What a nanobody needs to hold an acidic patch on a tick autophagy-related protein

The surface covered here is a patch of helix and loop rich in acidic side chains, with a few basic ones, a tyrosine, an alanine and a histidine among them. It belongs to the target, an autophagy-related protein from the tick Amblyomma, and the binder is a nanobody of 114 residues. Every structure and outcome below is computed rather than measured: each reported effect rests on how a structure prediction model scores the interface. Whether any of these designs binds in reality is unknown.

Target sequence: MSTAEARSFKEQRSLASRKEEVTSIRRRFPSKVPVIVERYAKEKNLPLLDKTKFLVPQELTMSQFVSIVRNRLQISACQSFYLLVDNRSMANLSKTLSDVYAECHDEDGFLYITYASQEMFGV
Starting nanobody sequence: QVQLVESGGGLVQAEGSLRLSCLVSGDIFSTASLGWYRQAPGKQREFVARILSDGLTYYADSVRGRFTISKDNSKKTLYLQMGSLQPEDTAVYYCRLKSDGRYWGQGTQVTVSS

The predicted pose of the binder on its target:
């Protein structure tokens, strides 16, 4: 059912459960950043990822992460692809995941990233 | 509406200290994520420090160990204690509040002389 499959990670799990999961992940993998990657809800041109949770090396740049997600989606080089943090396209892709995490992670401890085929500005 | 007013900036010598304050109007202070950003001339605005509603703090690598972010919910005031200041810390410092939207102060100038 599309509505059930469209439920976000936050809609599936309580805040307390998400915080506990992050605490466990950070304890077991201190050099990794816990990231939730989801398709923009209104996206029509990009497929769903086969997984939503990523443990990403903290020194990886956002540009390198874009490449990883593009490759996992198996989309052509001609297809427009953007990662959104805080519902905005990233202006500086040379930032590391560590830098982005410190600035932008959710109160539950996950960094939420949305992907879309159209660039999002404002807010 | 939400308004943010920074104060405490000024001229200080290298290795000196300053304390910035950000007074926030509105009822969302205690439940919001609060932070400090800075912008030097000709550069992009960069993250400095953030404090979550539950009190957890995060810092940019360039300021870790030298700067301390804190808040006082009763005074609706966000603080940045800056120590071991260097000329590279010279910038306009902005207070930010994040809830459903992003709110910025007008900034306060910090100048560190060598």
């Amino acid at each position: 059912m599309s509505t059930a499959e469209a439920r976000s990670f936050k809609e599936q799990r309580s805040l307390a459960s998400r915080k506990e999961e992050v605490t466990s992940i950070r304890r077991r993998f201190p050099s990794k950043v816990p990231v939730i990657v989801e398709r923009y809800a209104k996206e029509k041109n990009l497929p769903l990822l086969d997984k939503t949770k990523f443990l990403v090396p903290q020194e990886l740049t956002m540009s390198q992460f874009v490449s990883i997600v593009r490759n996992r989606l198996q989309i052509s080089a001609c297809q427009s692809f953007y990662l959104l943090v805080d519902n905005r396209s990233m202006a500086n892709l040379s930032k590391t995941l560590s830098d982005v995490y410190a600035e932008c992670h959710d109160e539950d401890g996950f960094l939420y990233i949305t992907y879309a085929s159209q660039e999002m500005f404002g807010v | 509406q939400v308004q943010l007013v920074e104060s405490g900036g000024g001229l200080v010598q290298a290795e000196g200290s300053l304390r910035l304050s950000c007074l926030v109007s509105g009822d969302i202070f205690s439940t919001a994520s609060l932070g400090w950003y800075r912008q030097a001339p000709g550069k992009q605005r960069e993250f400095v420090a953030r404090i979550l509603s539950d009190g957890l703090t995060y810092y940019a690598d360039s300021v870790r160990g030298r700067f301390t972010i804190s808040k006082d919910n009763s005074k609706k005031t966000l603080y940045l204690q800056m120590g071991s200041l260097q000329p590279e810390d010279t910038a306009v410092y902005y207070c930010r509040l994040k809830s459903d939207g992003r709110y910025w102060g007008q900034g306060t100038q910090v100048t560190v002389s060598s």

Numbering runs sequentially along each chain, so it may differ from standard antibody schemes. In the starting model, the binder's CDR2 lies at the center. Its Arg50 hydrogen-bonds through its side chain to the backbone of target Ala102, Glu103 and His105, and also to the His105 side chain. Nearby, binder Leu52 packs against target Glu107, Asp54 forms a salt bridge with target Lys19, and Tyr58 rests on target His105. Framework residues Tyr37 and Phe47 contact target Glu103, and Phe47 also touches Ala102. In CDR3, binder Lys98 and Arg102 both pair with target Asp86. Each trial below changes the reference, meaning the best design so far, and a mutation is carried forward only if it ranks better.

Trial 1 tests R50Y, in the middle of CDR2. Against the reference, R50Y is predicted to leave the binder much poorer. Arg50 anchors the starting interface through its hydrogen bonds to target residues 102, 103 and 105, while for Tyr50 the model finds no placement it can trust. A likely reason is that tyrosine brings no positive charge to the side of target Glu103. The reference stays as it was.

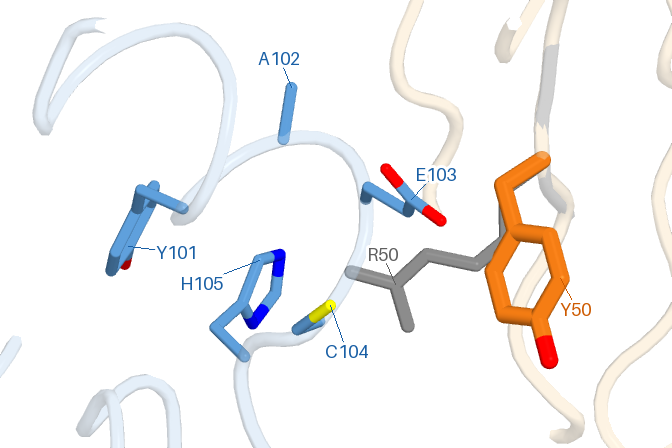
Close-up of R50Y laid onto the earlier pose, with the old side chain gray, the new one orange and target residues Tyr101, Ala102, Glu103, Cys104 and His105 blue. Only one of the repeated predictions is pictured each time, with dashes for its possible hydrogen bonds; only those that persist from model to model count as bonds in the text.

Trial 2 moves to CDR3 with R102S. The R102S variant is predicted to bind the target about as well as the reference. Arg102 has a salt bridge with target Asp86, packs on Arg88 and Val123, and hydrogen-bonds to the backbone of Val123. Ser102 keeps no steady contact, and binder Tyr37 also loses its contacts with target Glu103. Perhaps little is lost overall because Arg102 also sits near target Arg88, a like charge that could offset some of its attraction to Asp86. The reference is unchanged.

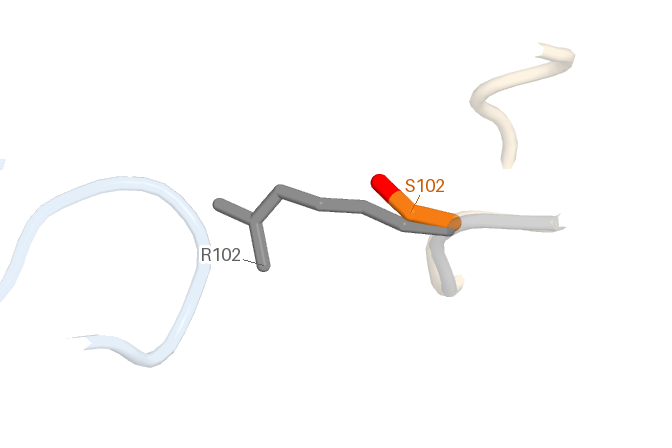
Close-up of R102S, with the old binder laid onto the new pose and no target residue near enough to be drawn.

Trial 3 is K98L, also in CDR3. The predicted outcome of K98L is a strongly destabilized complex with the target. Lys98 packs on target Asp86 and forms a salt bridge with it, whereas the model cannot place Leu98 with confidence. Leucine has no charge to offer an acidic partner, which probably accounts for much of the damage. Lys98 remains in the reference.

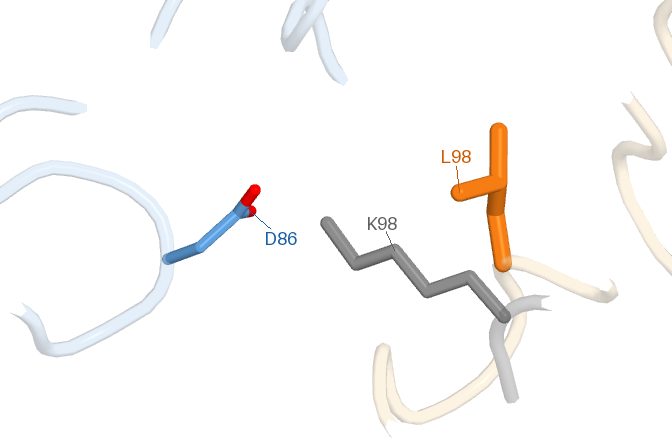
Close-up of K98L beside target residue Asp86.

Trial 4 changes a CDR2 residue that faces no target partner: L56S. Predicted affinity class for L56S: improved. Neither Leu56 nor Ser56 makes a steady contact with the target, and the salt bridge between binder Asp54 and target Lys19 disappears. The contacts therefore do not explain the gain. L56S is carried forward, and the design containing it becomes the reference. In this new model, binder Arg50 also packs on target Cys104 and His105, and Arg102 hydrogen-bonds to the backbone of target Asp86.

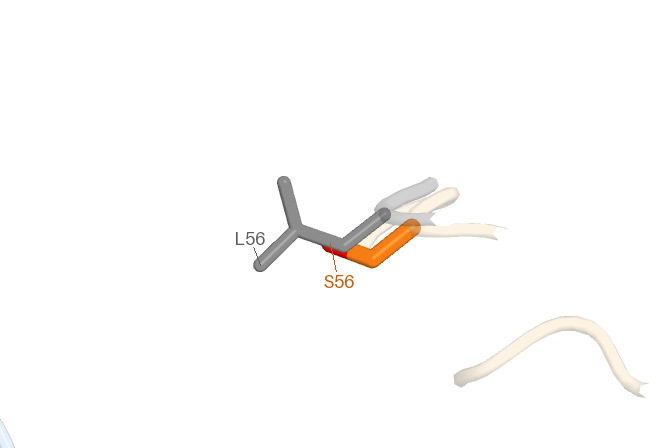
Close-up of L56S, with no target residue near enough to be drawn.

Trial 5 returns to the CDR2 anchor with R50E. From what the model says, R50E likely diminishes binding, and by a large margin. The arginine's hydrogen bonds to the backbone of target residues 102, 103 and 105 have no dependable replacement, since Glu50 gets no trustworthy placement. Here the charge is reversed, so the new side chain would probably be repelled by target Glu103. The reference keeps Arg50.

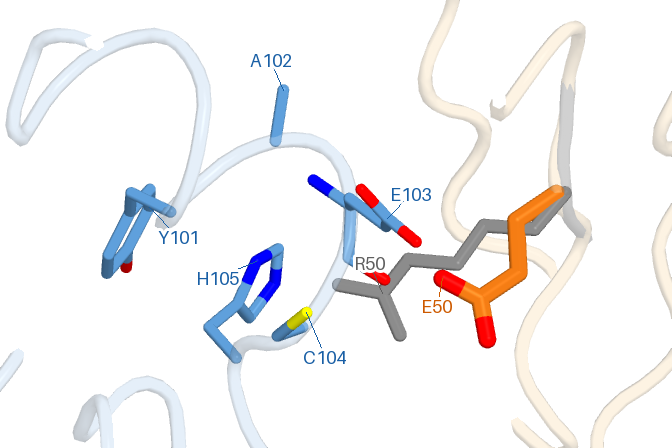
Close-up of R50E laid onto the earlier pose, near target residues Tyr101, Ala102, Glu103, Cys104 and His105.

Trial 6 tests T31Y in CDR1. Versus the reference, the T31Y variant is probably much the weaker binder, as the model sees it. Thr31 has no steady contact with the target, and Tyr31 leaves the model without a reliable pose. The contacts offer no explanation; tyrosine's much greater bulk may be poorly tolerated here, but that is only a guess. The mutation is dropped.

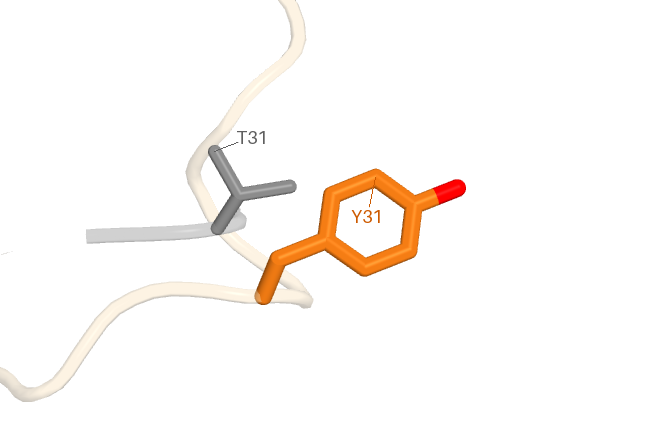
Close-up of T31Y, with no target residue near enough to be drawn.

Trial 7 places a greasy side chain at the CDR2 anchor: R50I. Against the reference, R50I is predicted to leave a far poorer binder. Arg50 reaches the target's backbone and His105 through polar contacts, and the model again fails to settle on a pose once it is gone. Isoleucine's side chain can form neither hydrogen bonds nor salt bridges, which likely makes it a poor substitute. Arg50 stays in the reference.

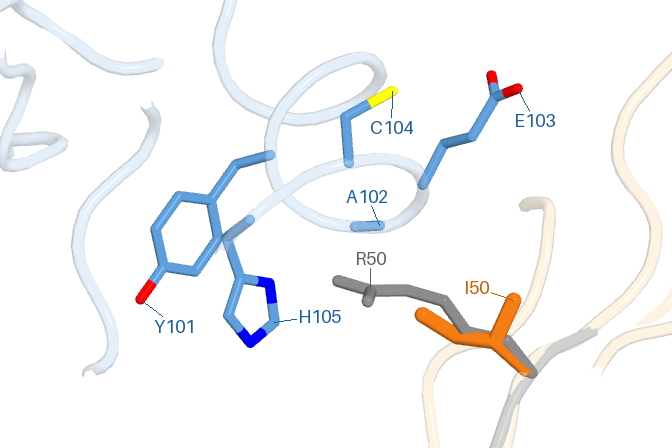
Close-up of R50I laid onto the earlier pose, near target residues Tyr101, Ala102, Glu103, Cys104 and His105.

Trial 8 is R102Y in CDR3. The R102Y variant is predicted to bind the target about as well as the reference. Arg102 hydrogen-bonds to the backbone of target Asp86 and packs on Arg88, its like-charged neighbor. Tyr102 instead hydrogen-bonds to the Asp86 side chain and packs on that residue. Elsewhere the binder loses Arg50's packing on target Cys104, and both Leu52's packing on Glu107 and Ser53's backbone hydrogen bond to it. These losses may cancel what the tyrosine gains. The reference does not change.

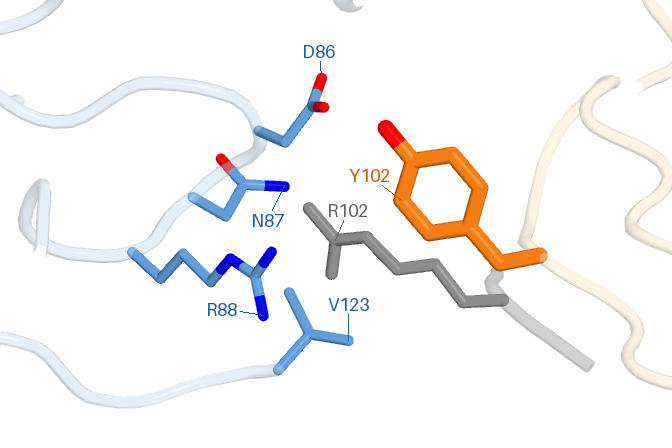
Close-up of R102Y near target residues Asp86, Asn87, Arg88 and Val123.

Trial 9 lengthens an acidic side chain in CDR2: D54E. The predicted outcome of D54E leaves the complex with the target essentially unchanged. Asp54 is only marginally in contact with target Lys19 and Glu107, and Glu54 has no steady contact at all. Binder Arg50 also stops packing on target Cys104, as does Arg102 on Arg88. Because the charge is the same and the original contact was slight, little was probably at stake. Asp54 is kept.

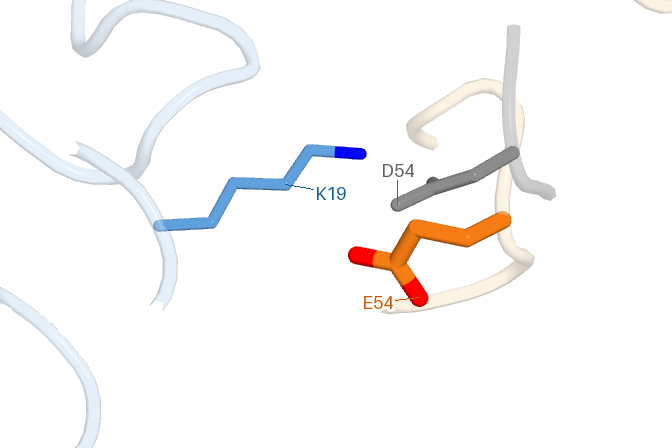
Close-up of D54E near target residue Lys19.

Trial 10 is S53T, next door in CDR2. Predicted affinity class for S53T: improved. Ser53 hydrogen-bonds to target Glu107 through both its backbone and its side chain. Thr53 keeps both bonds and also packs against Glu107. Threonine retains the hydroxyl group and adds a methyl group, which plausibly supplies the extra packing. S53T joins L56S in the new reference.

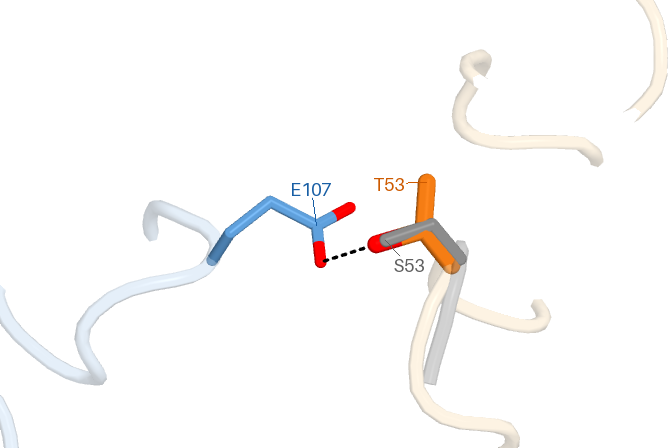
Close-up of S53T beside target residue Glu107.

Trial 11 tries R102L in CDR3. From what the model says, R102L likely diminishes binding. The hydrogen bond from Arg102 to the backbone of target Asp86 and the packing on Arg88 both vanish, leaving Leu102 with a marginal touch on Val123. Removing the like charge near Arg88 does not rescue it. Serine and tyrosine held level here, so a plausible difference is that leucine is nonpolar in charged surroundings. The reference retains Arg102.

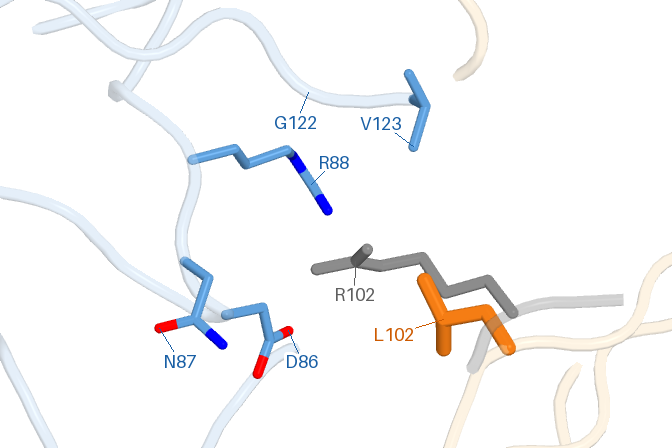
Close-up of R102L near target residues Asp86, Asn87, Arg88, Gly122 and Val123.

Trial 12 makes a small change in CDR2, L52I. Versus the reference, the L52I variant is probably the weaker binder, according to the prediction. Leu52 packs on target Glu107, and so does Ile52. The listed contacts therefore do not explain the loss, though the two side chains, equal in size, branch at different points and that may matter. Leu52 stays.

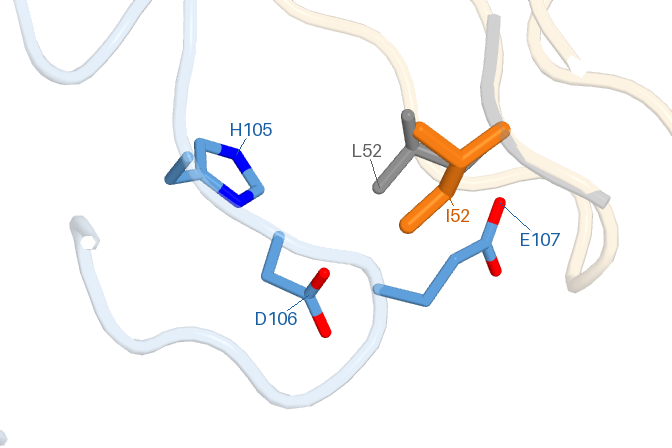
Close-up of L52I near target residues His105, Asp106 and Glu107.

Trial 13 exchanges one basic residue for another in CDR3: K98R. Against the reference, K98R is predicted to leave an equally good binder. The salt bridge to target Asp86 survives the change, and binder Arg96 gains one to the same residue, while Arg50 loses its packing on target His105. Keeping the positive charge is probably what makes this swap tolerable. With no clear gain, the reference keeps Lys98.

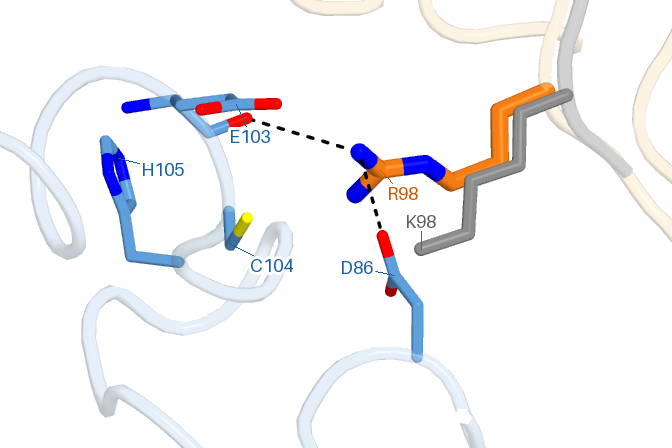
Close-up of K98R near target residues Asp86, Glu103, Cys104 and His105.

Trial 14 shortens the CDR2 leucine with L52S. The L52S variant is predicted to bind the target far less avidly than the reference. Leu52's packing on target Glu107 is gone, and Ser52 finds no steady contact of its own. Binder Arg50 also loses its hydrogen bond to the backbone of target His105. Serine is probably too small to fill the leucine's place. The mutation is not kept.

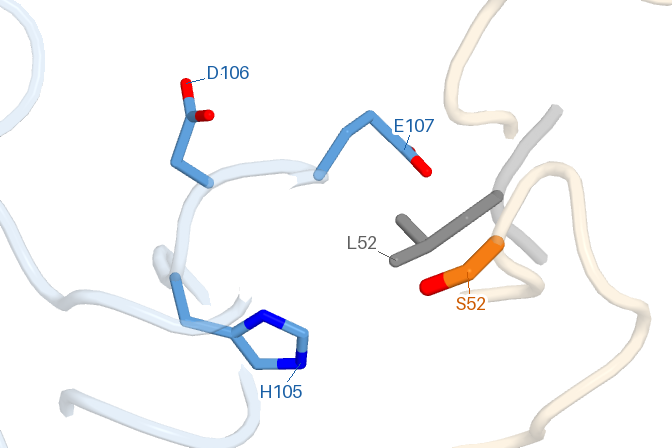
Close-up of L52S near target residues His105, Asp106 and Glu107.

Trial 15 goes the other way in size, with L52W. The predicted outcome of L52W is a badly destabilized complex with the target. Where Leu52 packs neatly against target Glu107, Trp52 gives the model no pose it can rely on. The tryptophan is probably too bulky for the space the leucine occupies. The reference is unchanged.

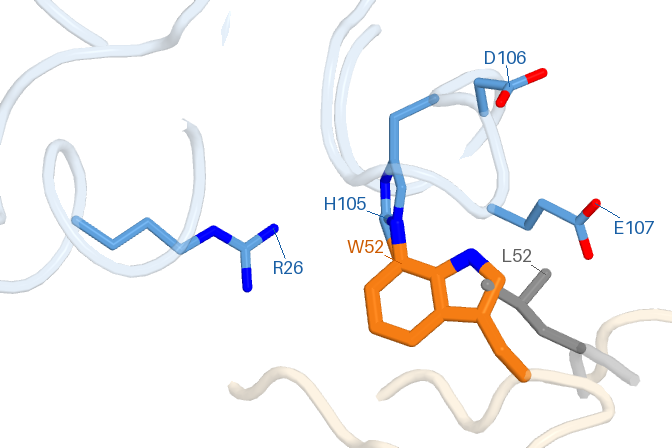
Close-up of L52W near target residues Arg26, His105, Asp106 and Glu107.

Trial 16 is L52P, at the same CDR2 position. Predicted affinity class for L52P: severely compromised. Leu52's packing on target Glu107 again has no reliable successor, because the model cannot place Pro52 with confidence. Proline's rigid ring restricts the backbone, which may disturb the loop here. Leu52 remains.

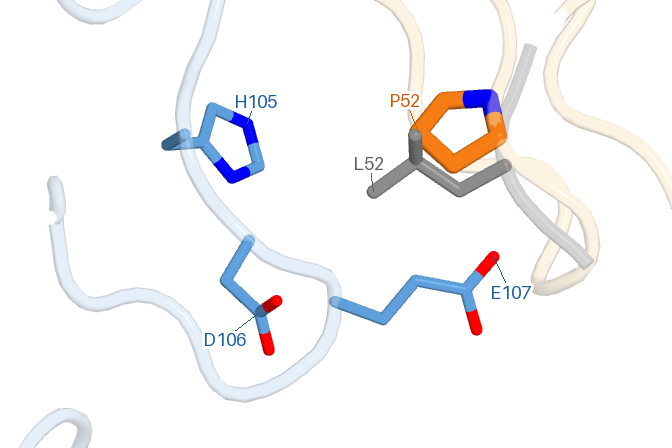
Close-up of L52P near target residues His105, Asp106 and Glu107.

Trial 17 enlarges an aromatic side chain at the far end of CDR2: Y58W. From what the model says, Y58W likely enhances binding. Tyr58 packs on target Ala102 and His105 and hydrogen-bonds to His105. Trp58 keeps all of this and adds packing on Tyr101. Its larger aromatic surface is the probable reason. Y58W is carried forward into the reference.

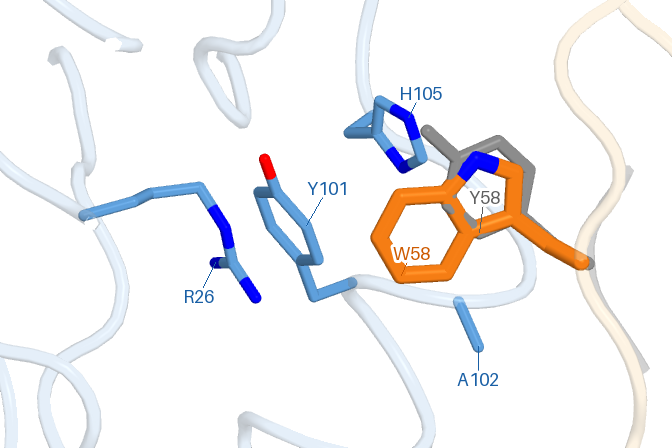
Close-up of Y58W near target residues Arg26, Tyr101, Ala102 and His105.

The best design overall is this last reference, which combines L56S, S53T and Y58W. It is predicted to be a far better binder than the starting design, and its modelled interface is confident.

Final nanobody sequence: QVQLVESGGGLVQAEGSLRLSCLVSGDIFSTASLGWYRQAPGKQREFVARILTDGSTWYADSVRGRFTISKDNSKKTLYLQMGSLQPEDTAVYYCRLKSDGRYWGQGTQVTVSS

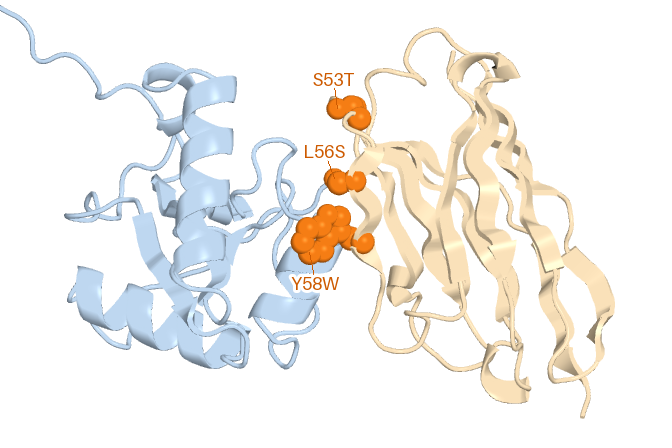
The whole final complex, with the target pale blue, the binder pale orange and the side chains that differ from the start shown as orange spheres.

What does this target want from a binder? The predictions favor a basic anchor at position 50, where arginine reaches the target's backbone around residues 102 to 105; tyrosine, glutamate and isoleucine all fail there. Position 98 favors a positive charge facing target Asp86: lysine and arginine serve equally, and leucine does not. Position 52 favors leucine itself against target Glu107, since isoleucine is worse and serine, tryptophan and proline are much worse.

Around that core, the predictions favor threonine at 53, which combines hydrogen bonding with packing on Glu107, and a large aromatic at 58, where tryptophan spans target Tyr101, Ala102 and His105. Position 102 is more forgiving: arginine, serine and tyrosine rank alike, but leucine is best avoided. Aspartate and glutamate are interchangeable at 54. Serine is favored over leucine at 56 and tyrosine is disfavored at 31, though the contacts explain neither. Binder Tyr37 and Phe47 also touch the target, but no trial changes them, so their importance remains open.